# Editing an antibody against an acyl carrier protein

A tyrosine, with its broad ring and hydrogen-bonding hydroxyl, sits in a loop of the acyl carrier protein from *Sandarakinorhabdus*. This loop and the neighboring helices form the target site for an antibody Fv. Nothing here is measured: every structure and every effect on binding is a model's prediction.

Target: MTLIDQIRDVFLTELGIPEEEFAPTLAYGAIPEWDSASHMVIVTALEERFGIMFESDELVELSTVARIEEALKAKGVEDGGAA

Starting antibody: VH: EVQLVQSGPELKKPGASVKVSCKASGYTDTGYTMNWVRQAPGQGLEWMGWIIVFPGLPTYADDFKGRFVFSLDTSVSTAYLQISSLKAEDTAVYYCERVRGYSNWGQGTLVTVSS VL: DIQVTQSPSSLSASVGDRVTITCITSTDVRKHVNWYQQKPGKVPKLLISGASTLQPGVPSRFSGSGSGTDFTLTISSLQPEDVATYYCLQAYYLPLTFGQGTKVEIK

In silico complex, binder last:
Amino acid sequence: MTLIDQIRDVFLTELGIPEEEFAPTLAYGAIPEWDSASHMVIVTALEERFGIMFESDELVELSTVARIEEALKAKGVEDGGAA
Amino acid sequence: EVQLVQSGPELKKPGASVKVSCKASGYTDTGYTMNWVRQAPGQGLEWMGWIIVFPGLPTYADDFKGRFVFSLDTSVSTAYLQISSLKAEDTAVYYCERVRGYSNWGQGTLVTVSS
Amino acid sequence: DIQVTQSPSSLSASVGDRVTITCITSTDVRKHVNWYQQKPGKVPKLLISGASTLQPGVPSRFSGSGSGTDFTLTISSLQPEDVATYYCLQAYYLPLTFGQGTKVEIK
């Protein structure tokens, strides 16, 4: 299960969106389901799933699925596991 | 219903700069993407990039890295496209497109660069 | 960058004809293809998102299908007001990329 697949699972679960709305290009605010409240839910779910913590100044920069993937990789998260 | 009103047409000489504005009305949301799309005369649509309103992060397609700058002034719900060192090939209509679930387009701004 | 190739580049058809426009992407973009209509002298308008989701207010004669690399826009019965250039856009990977457009005219 790739890192992007795991990120997808978090987004589908927490936002309740159909799989077809998920893409690396999915952006904060581009769909109504991803807003400031659900952003914090997503961040918390990612921290829990991968056993990592984002710094508070990182949170505003997690603005697309692709940027989230890069941030997780930068924290040492690999395919199929926690950091 | 969100409406996007762009600034009027511009006639510029090579080497000048232009700043196109795109003002949104009809809502108060803080989250959306603003896309910029170019259409040269008689040509197709070309995605230039986007800016994500929160936190105001731009992304540019490769051909638009450098002289093209996206910015926002959220206090007046306005996005900007600035083009510096204008060239004749920059002559085009520039559209803004706001995306938040639905897609809304500005009316376009013709920028003409001529000696 | 993902290449997006539309065919045909232009077509001419009679009122009532079925019109099919295709869009082929150079890599798998799942269902992340949008279709836009631009009538002469007008701004572009989103018709279909996610390969097949018809936007509000778009006539039901428009439909979209496909996934992966092959996508189709169909107009089941061409009307005079459908004279336009149609564009597909892949929206799965950055940069977003438009097809070159298909100009539709009435005979």
């Amino acid at each position: 299960m790739t890192l992007i697949d795991q990120i997808r699972d978090v987004f589908l679960t927490e936002l309740g969106i159909p799989e077809e709305e998920f893409a690396p290009t999915l952006a904060y605010g581009a769909i109504p389901e991803w807003d400031s409240a659900s952003h914090m839910v997503i961040v918390t779910a990612l921290e829990e799933r991968f056993g990592i913590m984002f710094e508070s100044d990182e949170l505003v920069e997690l603005s697309t699925v692709a940027r989230i993937e890069e941030a997780l990789k930068a924290k040492g998260v690999e395919d199929g596991g926690a950091a | 219903e969100v409406q996007l009103v762009q600034s009027g047409p511009e006639l510029k000489k090579p080497g000048a700069s232009v700043k196109v504005s795109c003002k949104a009305s009809g809502y108060t949301d803080t989250g959306y993407t603003m896309n910029w799309v170019r259409q040269a005369p008689g040509q197709g649509l070309e995605w230039m990039g986007w800016i994500i309103v929160f936190p105001g992060l731009p992304t540019y397609a490769d051909d638009f890295k450098g002289r093209f700058v996206f910015s926002l002034d959220t206090s007046v719900s306005t996005a900007y496209l600035q083009i510096s060192s204008l060239k004749a090939e920059d002559t085009a209509v520039y559209y803004c497109e706001r995306v938040r679930g639905y897609s809304n387009w500005g009316q376009g701004t013709l920028v003409t660069v001529s000696s | 960058d993902i290449q997006v190739t539309q065919s045909p580049s232009s077509l001419s058809a009679s009122v009532g004809d079925r019109v099919t426009i295709t869009c082929i992407t150079s890599t798998d973009v799942r269902k992340h293809v949008n279709w836009y209509q631009q009538k002469p002298g007008k701004v572009p308008k989103l018709l279909i998102s996610g390969a097949s989701t018809l936007q509000p207010g778009v006539p039901s004669r428009f439909s979209g299908s496909g996934s992966g690399t092959d996508f189709t826009l169909t107009i089941s019965s061409l009307q005079p007001e459908d004279v336009a250039t149609y564009y597909c856009l892949q929206a799965y990977y950055l940069p977003l990329t438009f097809g070159q457009g298909t100009k539709v005219e009435i005979k």

Numbering is sequential along each chain. Antibody residues are marked heavy or light, and unmarked residues belong to the target. Each mutant is made from, and compared with, the best design so far, called the working design.

## Valine in place of light Leu94

With valine in place of light Leu94, the antibody is predicted to bind on par with the working design. Both side chains pack against Thr25 from CDR-L3, so a smaller hydrophobic group appears sufficient. Leucine stays.

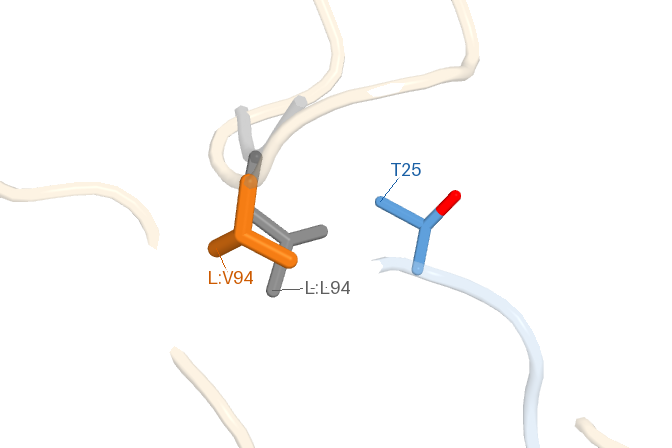
Valine in place of light Leu94 beside Thr25, with the old side chain gray, the new one orange and target residues blue. Only one of the repeated predictions is pictured each time, with dashes for its possible hydrogen bonds; the text counts only contacts that most of the models share.

## Threonine in place of heavy Leu57

For threonine in place of heavy Leu57, predicted affinity holds steady. Leucine, in CDR-H2, rests against Arg67, which the shorter threonine only grazes. That contact may matter little, or new packing elsewhere, on Tyr28 and Ala30, may offset it. The edit is not kept.

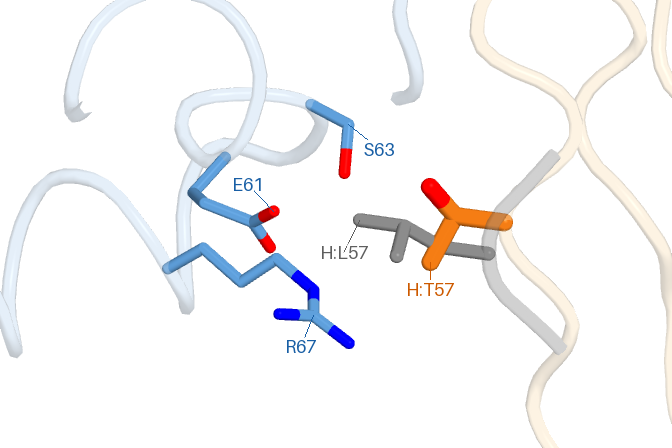
Threonine in place of heavy Leu57, with Glu61, Ser63 and Arg67.

## Arginine in place of heavy Pro55

Against the working design, the mutant with arginine in place of heavy Pro55 ranks lower for predicted binding. This CDR-H2 proline skims Val60 and Ser63, whereas arginine packs against Val60. It finds no charged partner, however, and a charge beside a hydrophobic side chain may cost more than the packing returns. Proline stays.

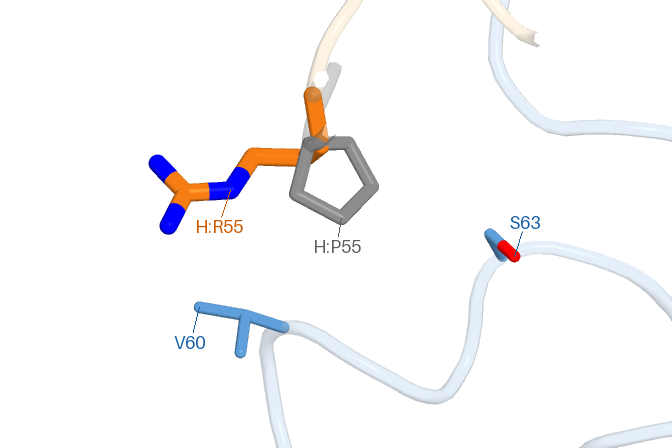
Arginine in place of heavy Pro55, with Val60 and Ser63.

## Glutamine in place of heavy Gly31

Glutamine in place of heavy Gly31 leaves the modelled grip about as it was. Glycine, in CDR-H1, hardly reaches Tyr28 and Gly29, and glutamine lies against both. There is evidently room for a side chain, but filling it seems insufficient. The working design is unchanged.

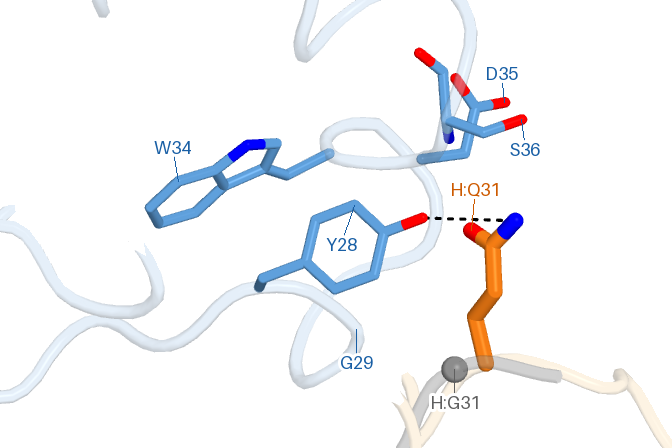
Glutamine in place of heavy Gly31, with Tyr28, Gly29 and Asp35.

## Histidine at heavy 52, isoleucine at heavy 57, phenylalanine at light 93

Introducing histidine in place of heavy Ile52, isoleucine in place of heavy Leu57 and phenylalanine in place of light Tyr93 is predicted to lower binding sharply. The original residues contact Ala27 and Ser63, Arg67, and Pro24, respectively. The mutant cannot be placed reliably on the target, so its contacts offer no explanation. Polar histidine may fit the isoleucine's space poorly, but the edits cannot be separated. All are discarded.

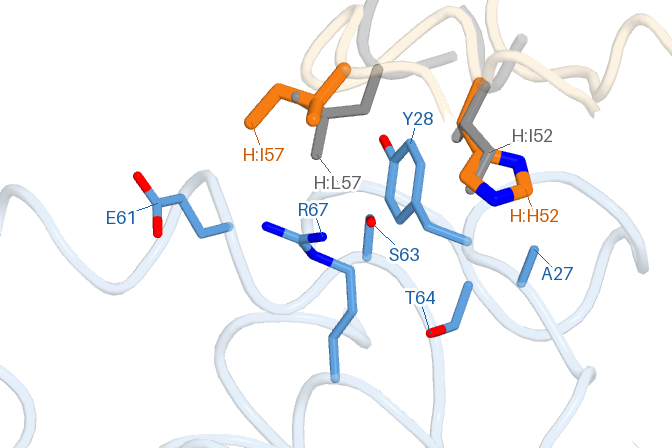
Histidine in place of heavy Ile52 and isoleucine in place of heavy Leu57, with Ala27, Ser63 and Arg67.

## Lysine at heavy 32, phenylalanine at light 92, arginine at light 94

Together, lysine in place of heavy Tyr32, phenylalanine in place of light Tyr92 and arginine in place of light Leu94 are expected to be very detrimental to binding. Beforehand, heavy Tyr32 brushes Gly29 and light Leu94 packs on Thr25. Light Tyr92 covers Ala23 and Pro24 while its backbone hydrogen-bonds to Thr25. The mutant's position is too uncertain to show what becomes of these contacts, and none of the edits is kept.

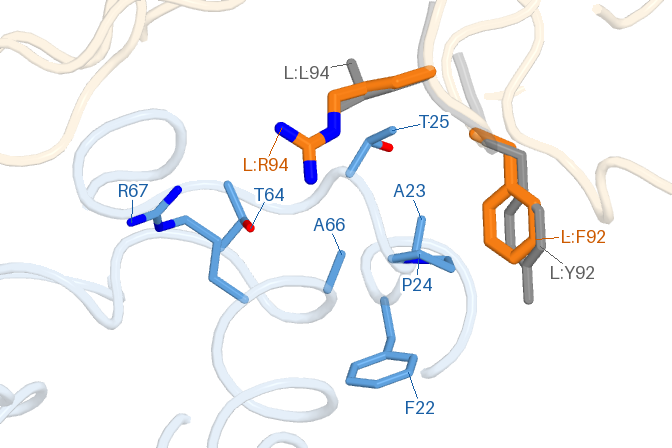
Phenylalanine in place of light Tyr92 and arginine in place of light Leu94, laid onto the earlier design's pose near Ala23, Pro24 and Thr25.

## Aspartate in place of heavy Gly31

With aspartate in place of heavy Gly31, the antibody is predicted to bind more tightly than the working design. Where glycine makes only glancing contact, aspartate both packs against Tyr28 and hydrogen-bonds to it. Heavy Thr33 gains contact with Ala30 and heavy Ile52 with Tyr28, although heavy Arg100 loses its hydrogen bond to the Gly29 backbone.

Glutamine also packs here, without a predicted gain, so the hydrogen bond is the plausible difference: a carboxylate is a good acceptor for a tyrosine hydroxyl. This mutant becomes the working design.

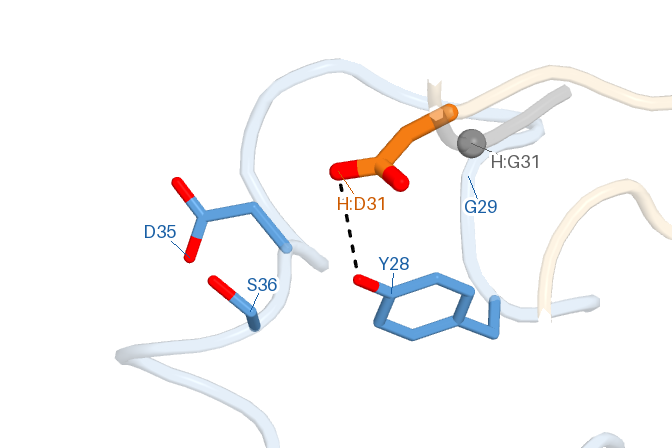
Aspartate in place of heavy Gly31, with Tyr28, Gly29 and Asp35.

## Proline in place of heavy Trp50

For proline in place of heavy Trp50, predicted affinity declines steeply. The tryptophan's broad ring system lies against Thr25 and Ala27, while proline makes no lasting contact. The edit probably leaves a gap and may also distort the backbone at the base of CDR-H2. Tryptophan stays.

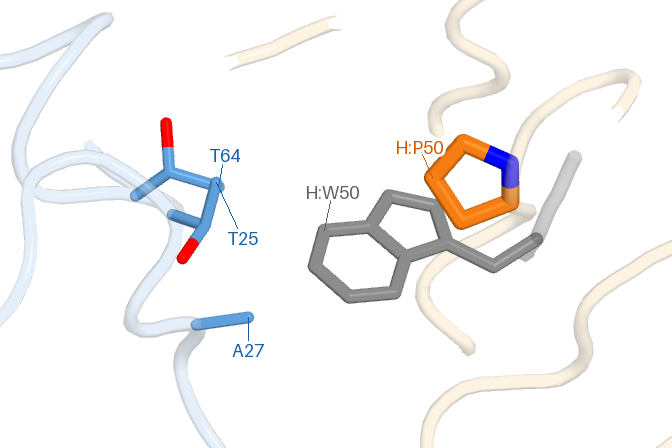
Proline in place of heavy Trp50, with Thr25, Ala27 and Thr64.

## Phenylalanine in place of heavy Pro55

The mutant with phenylalanine in place of heavy Pro55 ranks above the working design for predicted binding. Proline by now packs on Val60, but the phenyl ring extends to Tyr28 and Ser63 as well. Heavy Asp31 also comes against Asp35. Unlike arginine, phenylalanine offers an uncharged, flat surface, which probably suits the space between a tyrosine and a valine. The edit is carried forward.

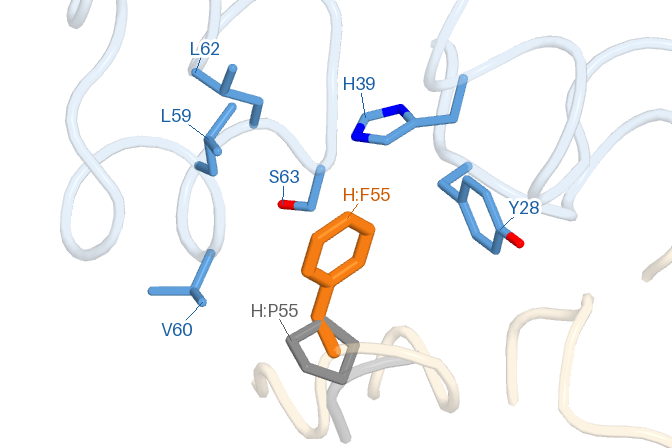
Phenylalanine in place of heavy Pro55, with Tyr28, Val60 and Ser63.

## Lysine at heavy 101, serine at light 92, phenylalanine at light 93

Lysine in place of heavy Gly101, serine in place of light Tyr92 and phenylalanine in place of light Tyr93 greatly loosen the modelled grip. In CDR-H3, the glycine's backbone hydrogen bond with Ala30 gives way to lysine packing on Pro32. Serine loses the tyrosine's packing on Ala23 and Pro24 and its backbone bond to Thr25, while phenylalanine preserves contact with Pro24.

A new salt bridge from light Arg30 to Glu19 does not make up the difference. The lost backbone bonds and ring packing are reasonable suspects, though no edit is isolated. The set is dropped.

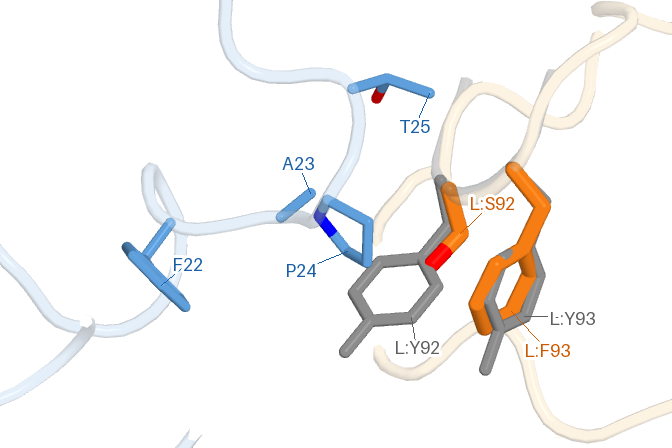
Serine in place of light Tyr92 and phenylalanine in place of light Tyr93, with Ala23, Pro24 and Thr25.

## Lysine at heavy 31, tyrosine at heavy 99, histidine at light 92

Introducing lysine in place of heavy Asp31, tyrosine in place of heavy Val99 and histidine in place of light Tyr92 is expected to lower binding substantially. Lysine gives up the hydrogen bond to Tyr28 and only skirts that residue and Asp35. Valine's faint contact with Gly29 and Ala30 disappears with tyrosine, whereas histidine keeps the contacts of light Tyr92. This pattern points toward the heavy-chain edits without proving either responsible. The working design stands.

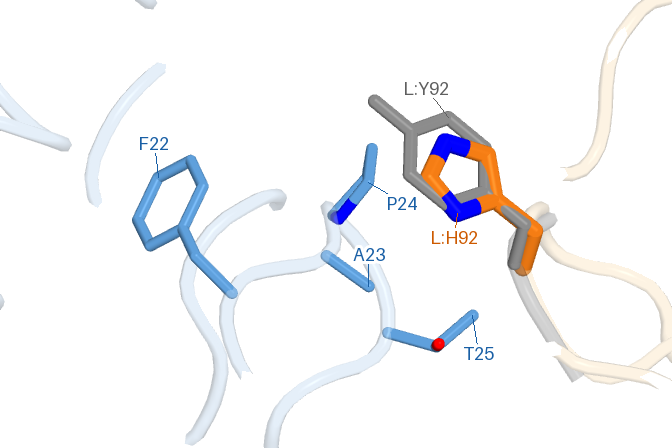
Histidine in place of light Tyr92, with Ala23, Pro24 and Thr25.

## Valine at heavy 33, tyrosine at light 30, lysine at light 91

Valine in place of heavy Thr33, tyrosine in place of light Arg30 and lysine in place of light Ala91 are together predicted to be beneficial for binding. Valine packs on Ala30 as threonine does, with a methyl replacing the hydroxyl. Neither residue at light 30 holds a stable contact, and light 91 keeps its backbone hydrogen bond to Thr25.

Elsewhere, heavy Phe55 reaches Leu62 and heavy Val99 settles against Ala30. A closer hydrophobic fit may contribute, but the edited residues' own contacts do not explain the result. All three edits enter the working design.

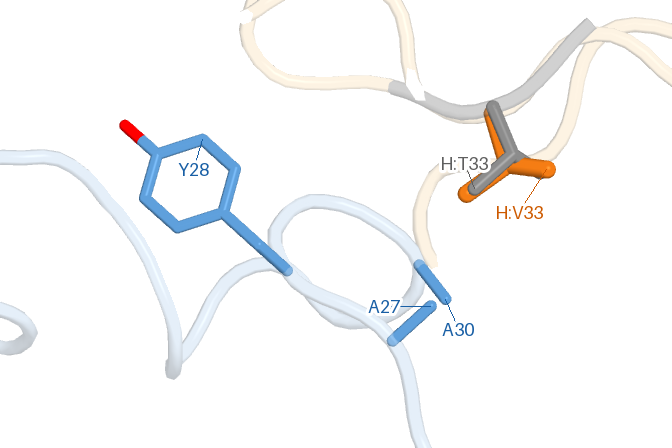
Valine in place of heavy Thr33, with Ala27, Tyr28 and Ala30.

## Tyrosine in place of light His32

With tyrosine in place of light His32, the antibody is expected to bind more loosely. This CDR-L1 histidine hydrogen-bonds to the backbone of Glu20 and Phe22 and packs on Glu21 and Ala23. Tyrosine bonds to the backbone of Glu19 and Phe22 and packs on Glu20, Phe22 and Ala23. Heavy Phe55 meanwhile loses Leu62, suggesting that the longer side chain shifts the overall fit. Histidine stays.

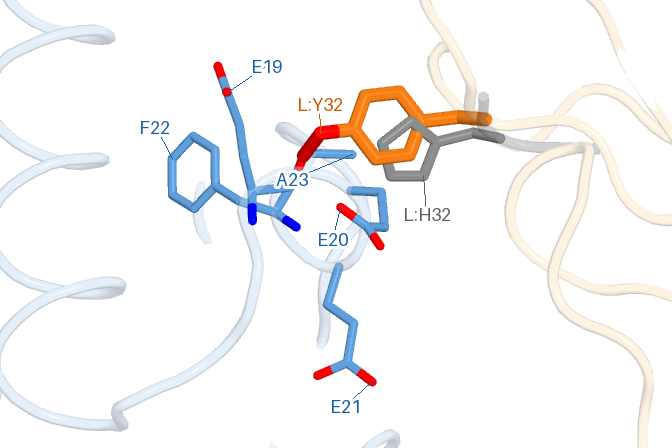
Tyrosine in place of light His32, with the target's Glu19 through Ala23.

## Tryptophan in place of heavy Phe55

For tryptophan in place of heavy Phe55, predicted affinity declines. In the working design, phenylalanine nestles among Tyr28, His39, Val60, Leu62 and Ser63. Tryptophan loses Leu62 and Ser63, and light His32 loses Glu21. The larger ring system is probably too bulky to seat as well, and phenylalanine is retained.

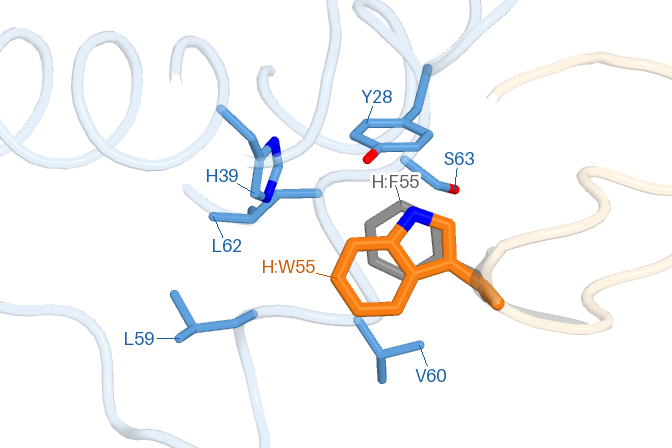
Tryptophan in place of heavy Phe55, with Tyr28, His39, Val60, Leu62 and Ser63.

## Proline at heavy 31, tyrosine at heavy 54, alanine at light 93

The mutant with proline in place of heavy Asp31, tyrosine in place of heavy Phe54 and alanine in place of light Tyr93 ranks lower for predicted binding. Proline packs on Tyr28, Gly29 and Asp35 but lacks aspartate's hydrogen bond. Tyrosine only grazes Tyr28, where phenylalanine packs, and light 93 is marginal to Thr25 either way. Light His32 also loses its bond to Glu20. A weaker hold on Tyr28 is one plausible cause, and the edits are set aside.

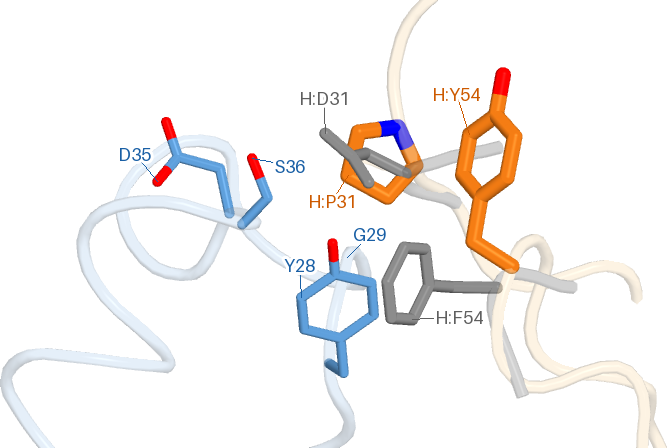
Proline in place of heavy Asp31 and tyrosine in place of heavy Phe54, with Tyr28, Gly29 and Asp35.

## Glutamate in place of heavy Leu57

Glutamate in place of heavy Leu57 keeps the modelled grip much as it was. Leucine now lightly touches Val60, Glu61 and Ser63, whereas glutamate hydrogen-bonds to Ser63 and forms a salt bridge with Arg67. These bonds may merely repay the cost of taking the charged groups out of water. Leucine stays.

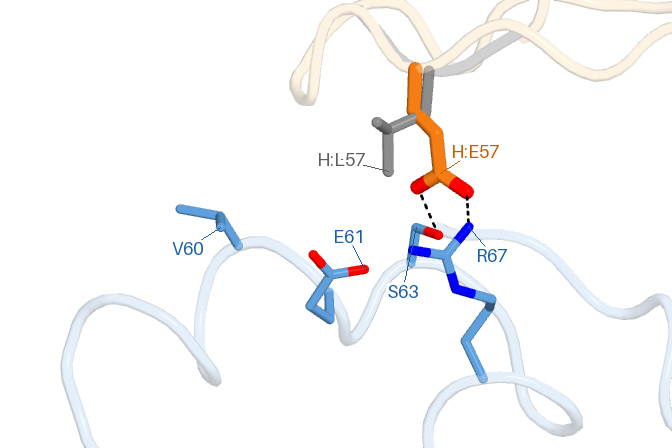
Glutamate in place of heavy Leu57, with Ser63 and Arg67.

## The resulting design

The best design carries heavy Asp31, Val33 and Phe55 with light Tyr30 and Lys91. It is predicted to bind far better than the starting antibody, with a confidently modelled interface.

Final antibody: VH: EVQLVQSGPELKKPGASVKVSCKASGYTDTDYVMNWVRQAPGQGLEWMGWIIVFFGLPTYADDFKGRFVFSLDTSVSTAYLQISSLKAEDTAVYYCERVRGYSNWGQGTLVTVSS VL: DIQVTQSPSSLSASVGDRVTITCITSTDVYKHVNWYQQKPGKVPKLLISGASTLQPGVPSRFSGSGSGTDFTLTISSLQPEDVATYYCLQKYYLPLTFGQGTKVEIK

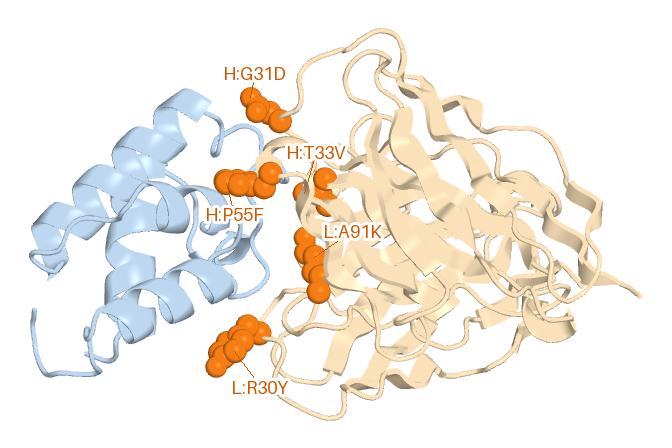
The final complex, with the target pale blue, the antibody pale orange and side chains that differ from the start as orange spheres.

## What this target wants from a binder

The predictions favor surrounding Tyr28, with a short hydrogen-bond acceptor at heavy 31 and hydrophobic packing from heavy Ile52, Phe54 and Phe55. At heavy 55 they prefer a single uncharged aromatic ring, which also reaches His39, Val60, Leu62 and Ser63.

Along the rest of the loop, the favored design keeps heavy Trp50 over Thr25 and Ala27, valines beside Ala30, and a ring at light 92 over Ala23 and Pro24. Light His32 hydrogen-bonds to the backbone of Glu20 and Phe22, while the antibody's own backbone bonds to Thr25 through light 91 and 92 and to Ala30 through heavy Gly101.

Heavy 57 and light 94 tolerate the single edits tried, without predicted gain. The predictions disfavor proline at heavy 50, arginine or tryptophan at heavy 55, and tyrosine at light 32. They also caution against trading backbone bonds or well-fitted rings for a new salt bridge.